Client: What is the target, and where is its site?

Consultant: It is a DNA-binding helix-turn-helix protein from Actinomycetes. The site spans helices and loops rich in glutamate and arginine.

Client: The target sequence is: MSDTSEFEDRSSDWKTGTWPQKLWREAVGETIREARTERGDRLTDVAERAGVSTQYLSEIERGLKDPSSEVLHAVSGALDLTTREVTRRSSELIECATARLEVFLAA

The starting antibody Fv is: VH: EVQLQQSGADLVKPGASVKLSCTASGFTGSIRYIHWVKQRPEQGLEWIGRIDPQSGKTKYDPKFQGKATITTDTSSNTAYLQLSSLTSEDTAVYYCASTGTLLFEILEYWGQGTSVTVSS VL: DIQMTQSPASLSASVGETVTITCRASGNIYGSLAWYQQKQGKSPQLLVYSASRLADGVPSRFSGSGSGTQYSLKINSLQPEDFGSYYCQHDLDLPYTFGGGTKLEIK

This is the structural model for those sequences.
């Protein structure tokens, strides 16, 4: 059993302007929530269309759960997106942070 | 260091408009959204709305529709809150806020606030 | 729109006491809740997100809990720096409304 509160409670210097790289599930969740709120959709309505519980979709959006490929496909479809497009947007969130670091370090 | 620097206090007359600014610096990634929050004297916080600085798209709490207009100037990393047709109900401190590493609705960084006083 | 009702509106306590502040949502918010602290004359600061996750640098004497429509912020062993105002906010669906606040005063 790991103590994840230790990672979150440690007294790191968040003021450095250097942010930790996102986990994949965090990038996917952020992509889903952004798509939903920009459409003006309620969480409950998207969850119903995707055939998942509202609690589970909330946890996916907050990056607390990894959706299965079937769930990701269903949620993407409920937002009028392909899994490919959700994956592309999620990769952009991670690649944007990586690319910035690479430019800084390469110079 | 991450900073949201807001414009100075403003004293304005009823019926006028005011435009407040919020300049971001020290962020190592793209800012997803800038949020605006109102706090009247001795009262709580009210979410006004948000803007995506890249697209200019906005979302507002319905009760601020027509009162508040949020814009950005991406060349200067500055967001603006314009308040129109000012009344005494608009006397408040106005904050801008943004996320860092957390979900974009979570207000991790806050500006220092701008006091607006509408004199009768 | 979801309305947040916070109680108590004000609370007096002594250093070393344990206090609990509550926040009730008008509908299920599925853990989509943050807590903010505002000291006199200062900007709000994030304490808790996702109902129970502590923000970086927040002392472990703070804890958030709850589900459904009922949420709580608990402060164990109050310190002098904990006095001020506390606000909850949901982030389920737009608009993201705040609770009315709780003013925590030294007894």
């Amino acid at each position: 059993m790991s103590d994840t509160s230790e990672f979150e409670d440690r007294s790191s210097d968040w003021k450095t302007g250097t942010w930790p790289q996102k986990l994949w599930r965090e990038a996917v969740g952020e992509t889903i929530r952004e798509a939903r709120t920009e459409r003006g959709d309620r969480l409950t309505d998207v969850a119903e269309r995707a055939g998942v519980s509202t609690q589970y979709l909330s946890e996916i959006e907050r990056g607390l759960k990894d959706p299965s490929s079937e769930v990701l496909h269903a949620v993407s479809g409920a937002l009028d997106l392909t899994t490919r497009e959700v994956t592309r947007r999620s990769s952009e969130l991670i690649e944007c942070a990586t690319a910035r670091l690479e430019v800084f370090l390469a110079a | 260091e991450v900073q949201l620097q807001q414009s100075g206090a403003d004293l304005v007359k009823p019926g006028a408009s005011v435009k407040l600014s919020c300049t971001a610096s020290g962020f190592t990634g793209s800012i997803r959204y800038i949020h605006w929050v109102k706090q009247r004297p001795e009262q709580g916080l009210e979410w006004i709305g948000r803007i995506d600085p890249q697209s200019g798209k906005t979302k507002y709490d319905p009760k601020f529709q027509g009162k508040a207009t949020i814009t950005t100037d991406t060349s200067s990393n500055t967001a603006y809150l314009q308040l129109s047709s000012l009344t005494s109900e608009d006397t408040a401190v106005y904050y801008c806020a943004s996320t860092g590493t957390l979900l974009f609705e979570i207000l991790e960084y806050w500006g220092q606030g701008t006091s607006v006083t509408v004199s009768s | 729109d979801i309305q947040m009702t916070q109680s108590p509106a004000s609370l007096s306590a002594s250093v070393g006491e344990t206090v609990t502040i509550t926040c009730r949502a008008s509908g299920n918010i599925y853990g989509s809740l943050a807590w903010y602290q505002q000291k006199q004359g200062k900007s709000p600061q994030l304490l808790v997100y996702s109902a129970s996750r502590l923000a970086d640098g927040v002392p472990s004497r703070f804890s958030g809990s709850g589900s459904g429509t009922q949420y709580s912020l608990k402060i164990n062993s109050l310190q002098p720096e904990d006095f001020g105002s506390y606000y909850c906010q949901h982030d389920l669906d737009l608009p993201y409304t705040f609770g009315g606040g709780t003013k925590l005063e030294i007894k």

Consultant: All effects on binding are estimated from modeled structures, with no experimental test. Binder residues carry HC or LC, for heavy or light chain, and unlabeled ones are the target's. Numbering is sequential along each chain.

Client: Does the first trial improve binding? It changes HC serine 30 to proline, HC threonine 101 to glutamate and HC leucine 103 to isoleucine. The serine grazes Cys96, the threonine grazes Lys22, and the leucine rests against Glu30 and Arg33.

Consultant: No, predicted binding stays about the same, so the start remains the running best. In a shifted pose, HC Glu101 meets Pro20 and HC Ile103 meets Arg62, apparently an even trade.

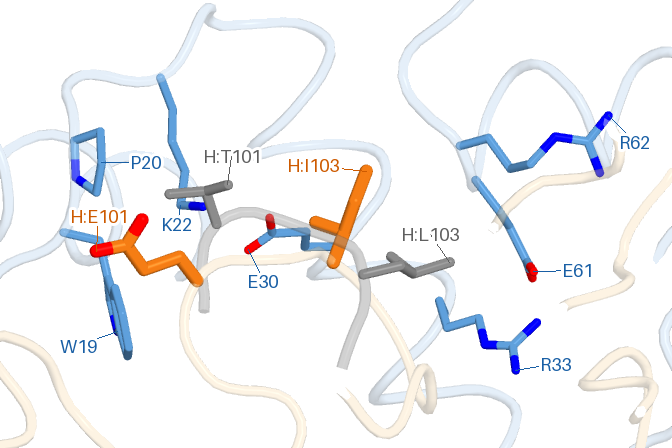
HC leucine 103 to isoleucine and threonine 101 to glutamate near Pro20, Arg33 and Arg62, with old side chains gray, new ones orange and target residues blue. In every panel, a dashed line is a polar contact in that particular model; some don't hold up in repeat predictions, and the text doesn't count them.

Client: Is it better or worse with HC tyrosine 33 to histidine, LC glycine 31 to tyrosine and LC leucine 92 to tryptophan? The original tyrosine hydrogen-bonds to Glu34 and Glu38, the glycine brushes Arg62, and the leucine touches Arg36 and Leu43.

Consultant: Far worse; predicted binding drops sharply. No reliable pose emerges, so lost hydrogen bonds and crowding are only guesses.

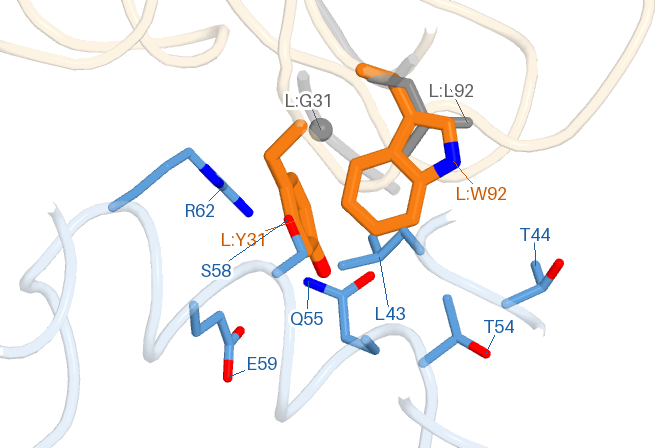
LC leucine 92 to tryptophan and glycine 31 to tyrosine, overlaid on the earlier pose near Leu43 and Arg62.

Client: What follows from HC arginine 32 to proline? The arginine forms salt bridges with Glu30 and Glu34 and leans on Leu93.

Consultant: Reduced predicted binding. Proline makes no lasting contact and the pose moves, suggesting that this acidic patch favors a positive partner.

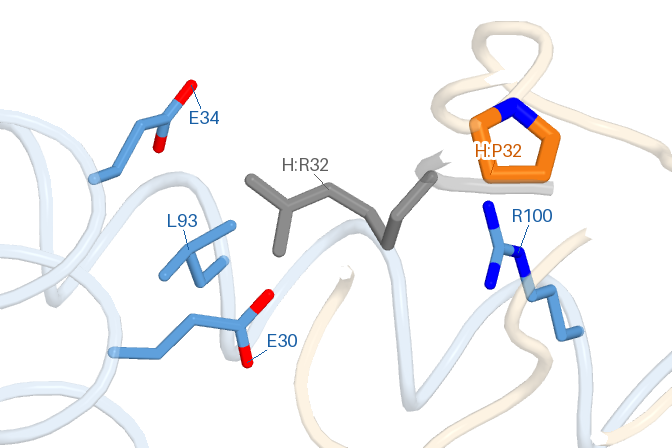
HC arginine 32 to proline, with Glu30, Glu34 and Leu93.

Client: Does HC glutamate 105 to aspartate help? The glutamate lies against Arg33 in a salt bridge.

Consultant: Yes, predicted binding goes up, and this becomes the running best. Aspartate keeps the bridge; its shorter side chain may give up less freedom in forming it.

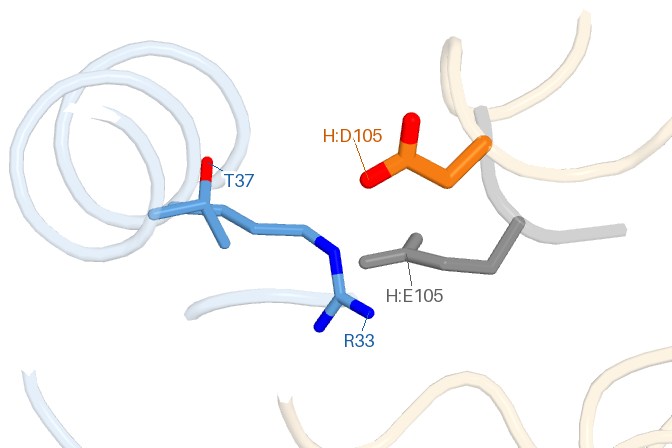
HC glutamate 105 to aspartate, with Arg33 and Thr37.

Client: Should I order HC serine 30 to threonine, LC glycine 31 to lysine and LC tyrosine 96 to alanine? The serine now lacks a stable partner, the glycine skims Arg62, and the tyrosine skims Arg33 and Thr37.

Consultant: It is predicted to bind worse. HC Thr30 reaches Lys15, but the binder shifts, breaking the links from HC Tyr33 to Glu34 and HC Arg50 to Glu38, which probably matter more.

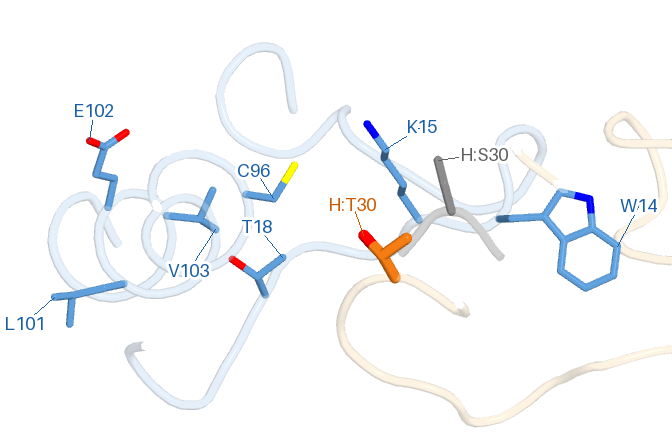
HC serine 30 to threonine, with Trp14 and Lys15.

Client: Summarize HC leucine 103 to methionine, LC tyrosine 30 to arginine and LC tyrosine 96 to tryptophan. The leucine touches Glu30 and Arg33, LC Tyr30 covers Thr44, Thr54 and Gln55, and LC Tyr96 grazes Arg33 and Thr37.

Consultant: Modeled binding is reduced. The methionine meets Glu26 and Arg62, the arginine hydrogen-bonds to Gln55, and the tryptophan finds no partner. These contacts do not clearly explain the loss.

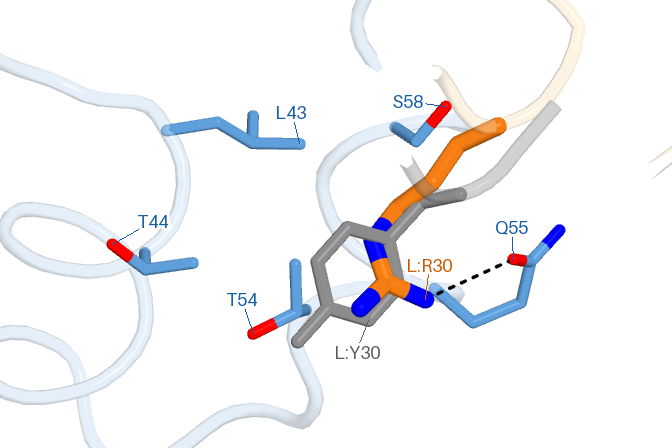
LC tyrosine 30 to arginine, with Thr54, Gln55 and Ser58.

Client: Does binding rise with HC arginine 32 to valine, HC phenylalanine 104 to tyrosine and LC tyrosine 30 to asparagine? The arginine pairs with Glu30 and Glu34, the phenylalanine lies across those and Arg33, and LC Tyr30 covers the Thr54 patch.

Consultant: No, it is predicted to bind far worse, with no dependable pose. Disturbing both chains' contacts together may be too much.

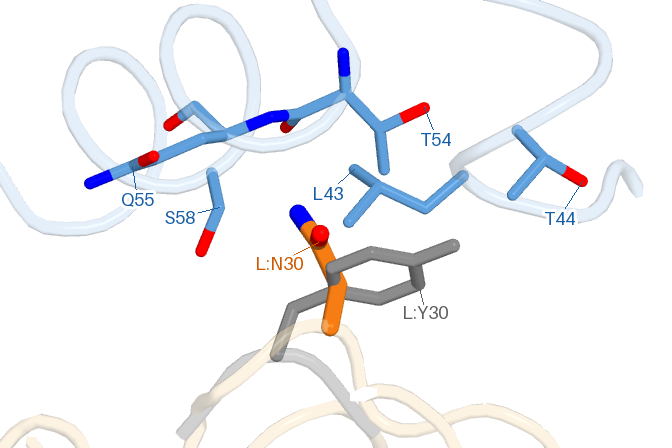
LC tyrosine 30 to asparagine, with Thr44, Thr54 and Gln55.

Client: Is HC glycine 26 to arginine better or worse? The glycine has no regular contact.

Consultant: Neither; expected binding is about the same. The pose moves, but arginine also finds no partner, probably lying outside the interface.

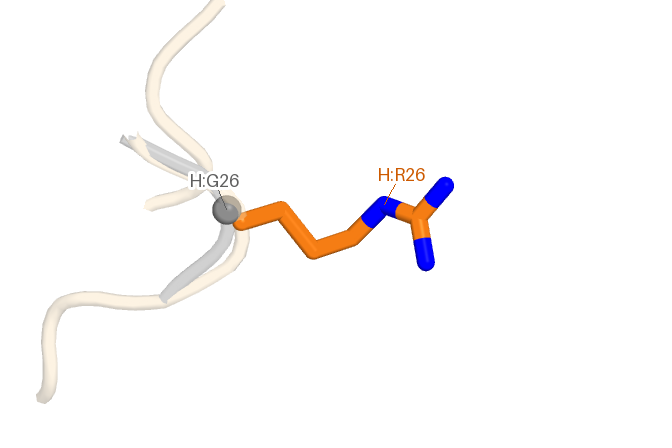
HC glycine 26 to arginine, with the old binder overlaid on the new pose.

Client: What is the effect of LC arginine 53 to phenylalanine? The arginine just reaches Leu64.

Consultant: Essentially unaltered predicted binding, despite a shifted pose. Phenylalanine loses that touch, which presumably contributes little.

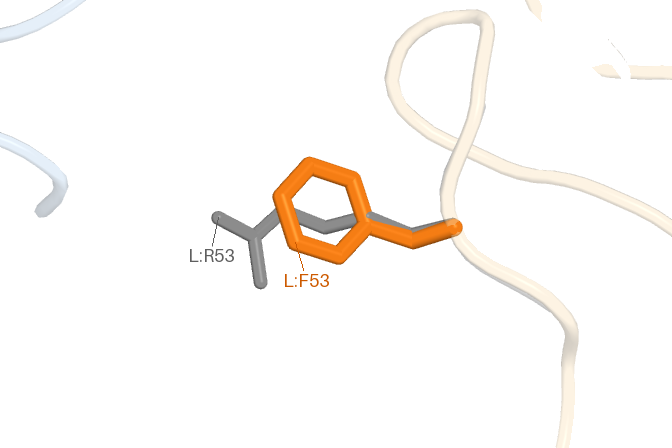
LC arginine 53 to phenylalanine, with the old binder overlaid on the new pose.

Client: Do HC isoleucine 31 to valine, HC aspartate 52 to serine and LC tyrosine 96 to alanine help? The isoleucine has no settled contact, the aspartate sits near like-charged Glu34, and the tyrosine brushes Arg33 and Thr37.

Consultant: No, computed binding is worse. Valine meets the target's Val103 and Phe104, and the repulsion disappears, but packing against Arg33, Thr37 and Thr44 is lost elsewhere. Every trial replacing LC Tyr96 so far loses ground, though none isolates it.

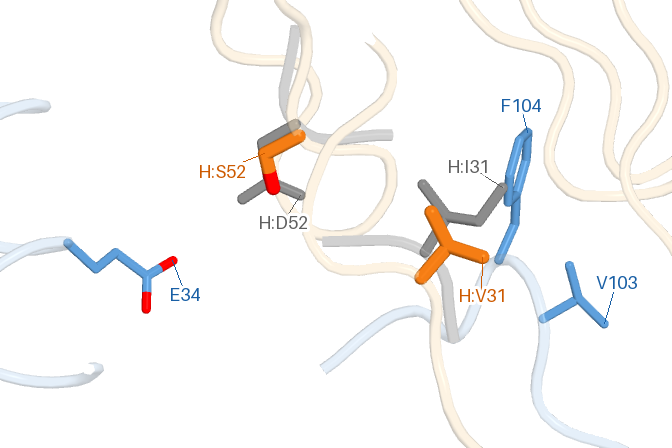
HC isoleucine 31 to valine and aspartate 52 to serine, with target Glu34, Val103 and Phe104.

Client: How does LC leucine 94 to serine compare with the running best? The leucine rests on Thr37.

Consultant: Far worse; predicted binding falls steeply. Serine loses the contact, the pose shifts, and HC Arg50 releases Thr37 and Glu38. The leucine's nonpolar bulk likely steadies that polar network.

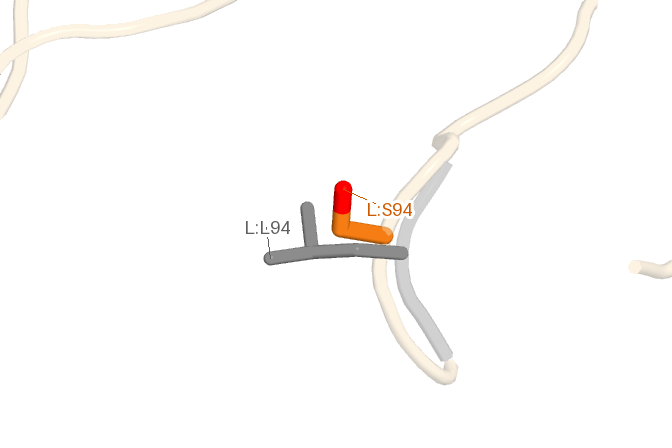
LC leucine 94 to serine, with the old binder overlaid on the new pose.

Client: Summarize HC serine 30 to glycine, LC aspartate 91 to glycine and LC aspartate 93 to asparagine. The serine is unengaged, LC Asp91's backbone bonds to Arg33, and LC Asp93 salt-bridges Arg36 while touching Arg42 and Leu43.

Consultant: Greatly reduced predicted binding, in a shifted pose. Asparagine keeps its neighbors but offers Arg36 only a hydrogen bond, and LC Gly91 scarcely reaches Arg33. Removing negative charge beside these arginines is a plausible cause.

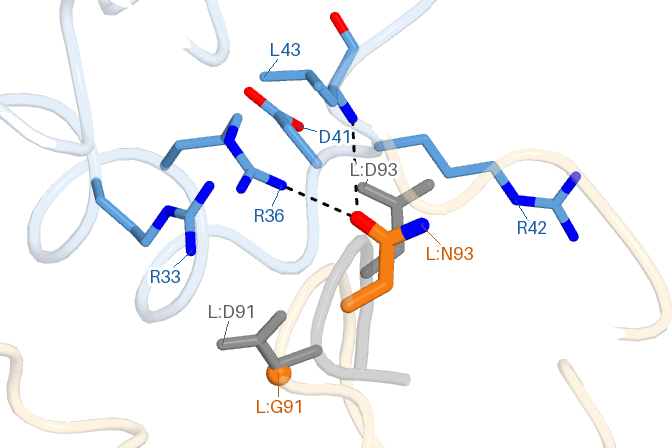
LC aspartate 93 to asparagine and aspartate 91 to glycine, with Arg33, Arg36 and Arg42.

Client: Does LC leucine 92 to histidine improve things? The leucine sits against Leu43, and its backbone bonds to Arg36.

Consultant: No, modeled binding stays about the same. The pose moves, but histidine preserves both contacts, which may explain the tolerance.

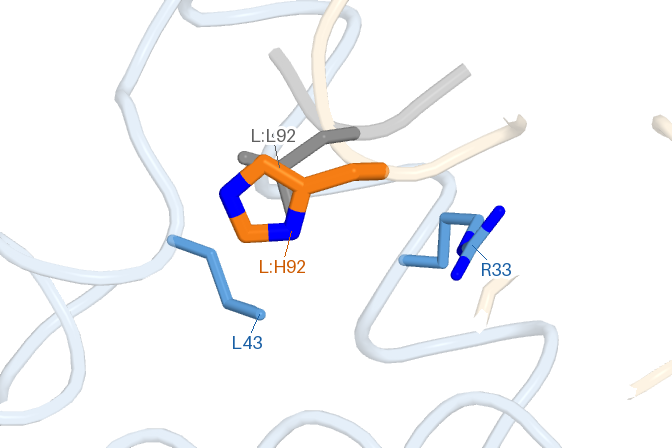
LC leucine 92 to histidine, with Arg33 and Leu43.

Client: Better or worse with HC phenylalanine 27 to leucine, HC serine 30 to arginine and HC arginine 32 to aspartate? Only HC Arg32 has firm partners, Glu30 and Glu34.

Consultant: Worse; expected binding drops. The pose shifts and HC Arg30 bridges to Glu34, but HC Asp32 faces Glu30, where repulsion probably offsets that gain.

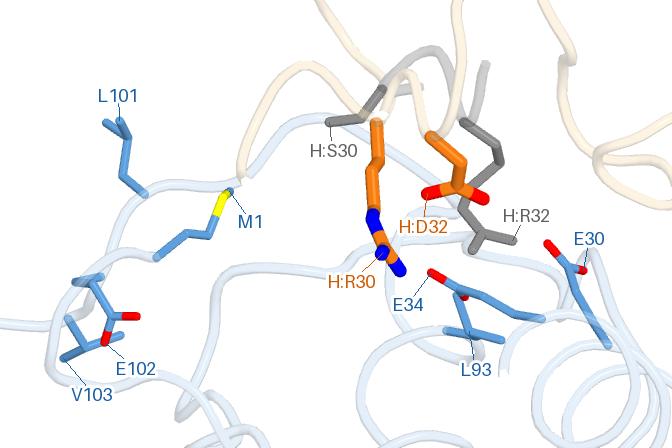
HC arginine 32 to aspartate and serine 30 to arginine, with target Glu30 and Glu34.

Client: What comes of HC arginine 50 to lysine, HC phenylalanine 104 to tryptophan and LC aspartate 93 to glutamine? The arginine holds Thr37 and Glu38, the phenylalanine covers Glu30, Arg33 and Glu34, and the aspartate pairs with Arg36.

Consultant: Much weaker predicted binding. The binder shifts, tryptophan retains Glu30 and Arg33, and both lysine and glutamine disengage. The lost salt bridges are likely contributors.

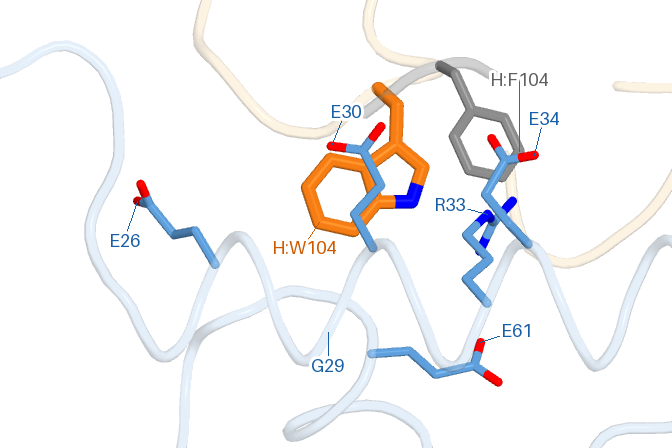
HC phenylalanine 104 to tryptophan, with Glu30, Arg33 and Glu34.

Client: Does binding rise with HC aspartate 52 to asparagine, HC threonine 101 to valine and LC serine 32 to tyrosine? The aspartate is near Glu34, the threonine grazes Lys22, and the serine brushes Ser58 and Arg62.

Consultant: Yes, predicted binding goes up, making this the running best. LC Tyr32 nestles among Leu43, Ser58, Glu61 and Arg62, hydrogen-bonding to Glu61, while asparagine removes a like charge beside Glu34. Either may outweigh losses such as HC Arg32's bridge to Glu30, but neither is isolated. Valine makes no lasting contact.

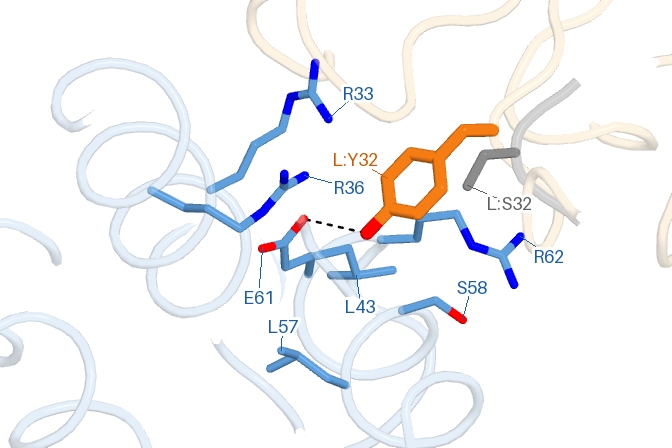
LC serine 32 to tyrosine, with Leu43, Ser58, Glu61 and Arg62.

Client: Which design is best overall?

Consultant: The one carrying HC Asn52, HC Val101, HC Asp105 and LC Tyr32, predicted to bind far better than the start, with a confidently modeled interface: VH: EVQLQQSGADLVKPGASVKLSCTASGFTGSIRYIHWVKQRPEQGLEWIGRINPQSGKTKYDPKFQGKATITTDTSSNTAYLQLSSLTSEDTAVYYCASTGVLLFDILEYWGQGTSVTVSS VL: DIQMTQSPASLSASVGETVTITCRASGNIYGYLAWYQQKQGKSPQLLVYSASRLADGVPSRFSGSGSGTQYSLKINSLQPEDFGSYYCQHDLDLPYTFGGGTKLEIK

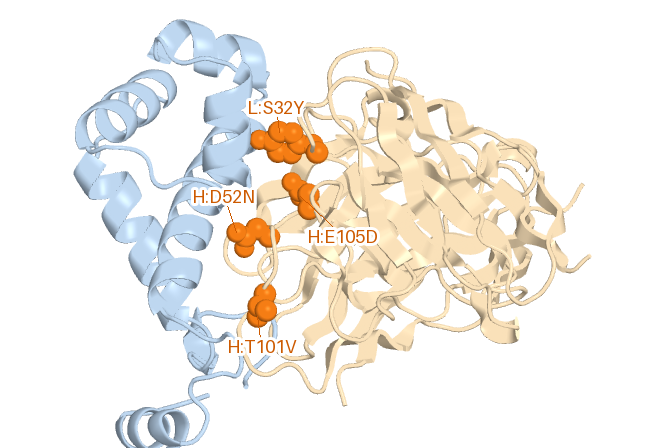
The final complex, with target pale blue, binder pale orange and changed side chains as orange spheres.

Client: What does this target want from a binder?

Consultant: The predictions favor matched charges: HC Arg32 and HC Arg50 facing Glu34 and Glu38, supported by hydrogen bonds from HC Tyr33, and aspartates at HC 105, LC 91 and LC 93 facing Arg33 and Arg36. They favor nonpolar LC Leu94 on Thr37 and, judging from combined changes, phenylalanine at HC 104, tyrosines at LC 30 and LC 32 around Leu43 and Ser58, and LC Tyr96 beside Arg33. They disfavor stripping those charges, putting an acid at HC 32, making LC 94 small and polar, or trading central contacts for peripheral ones.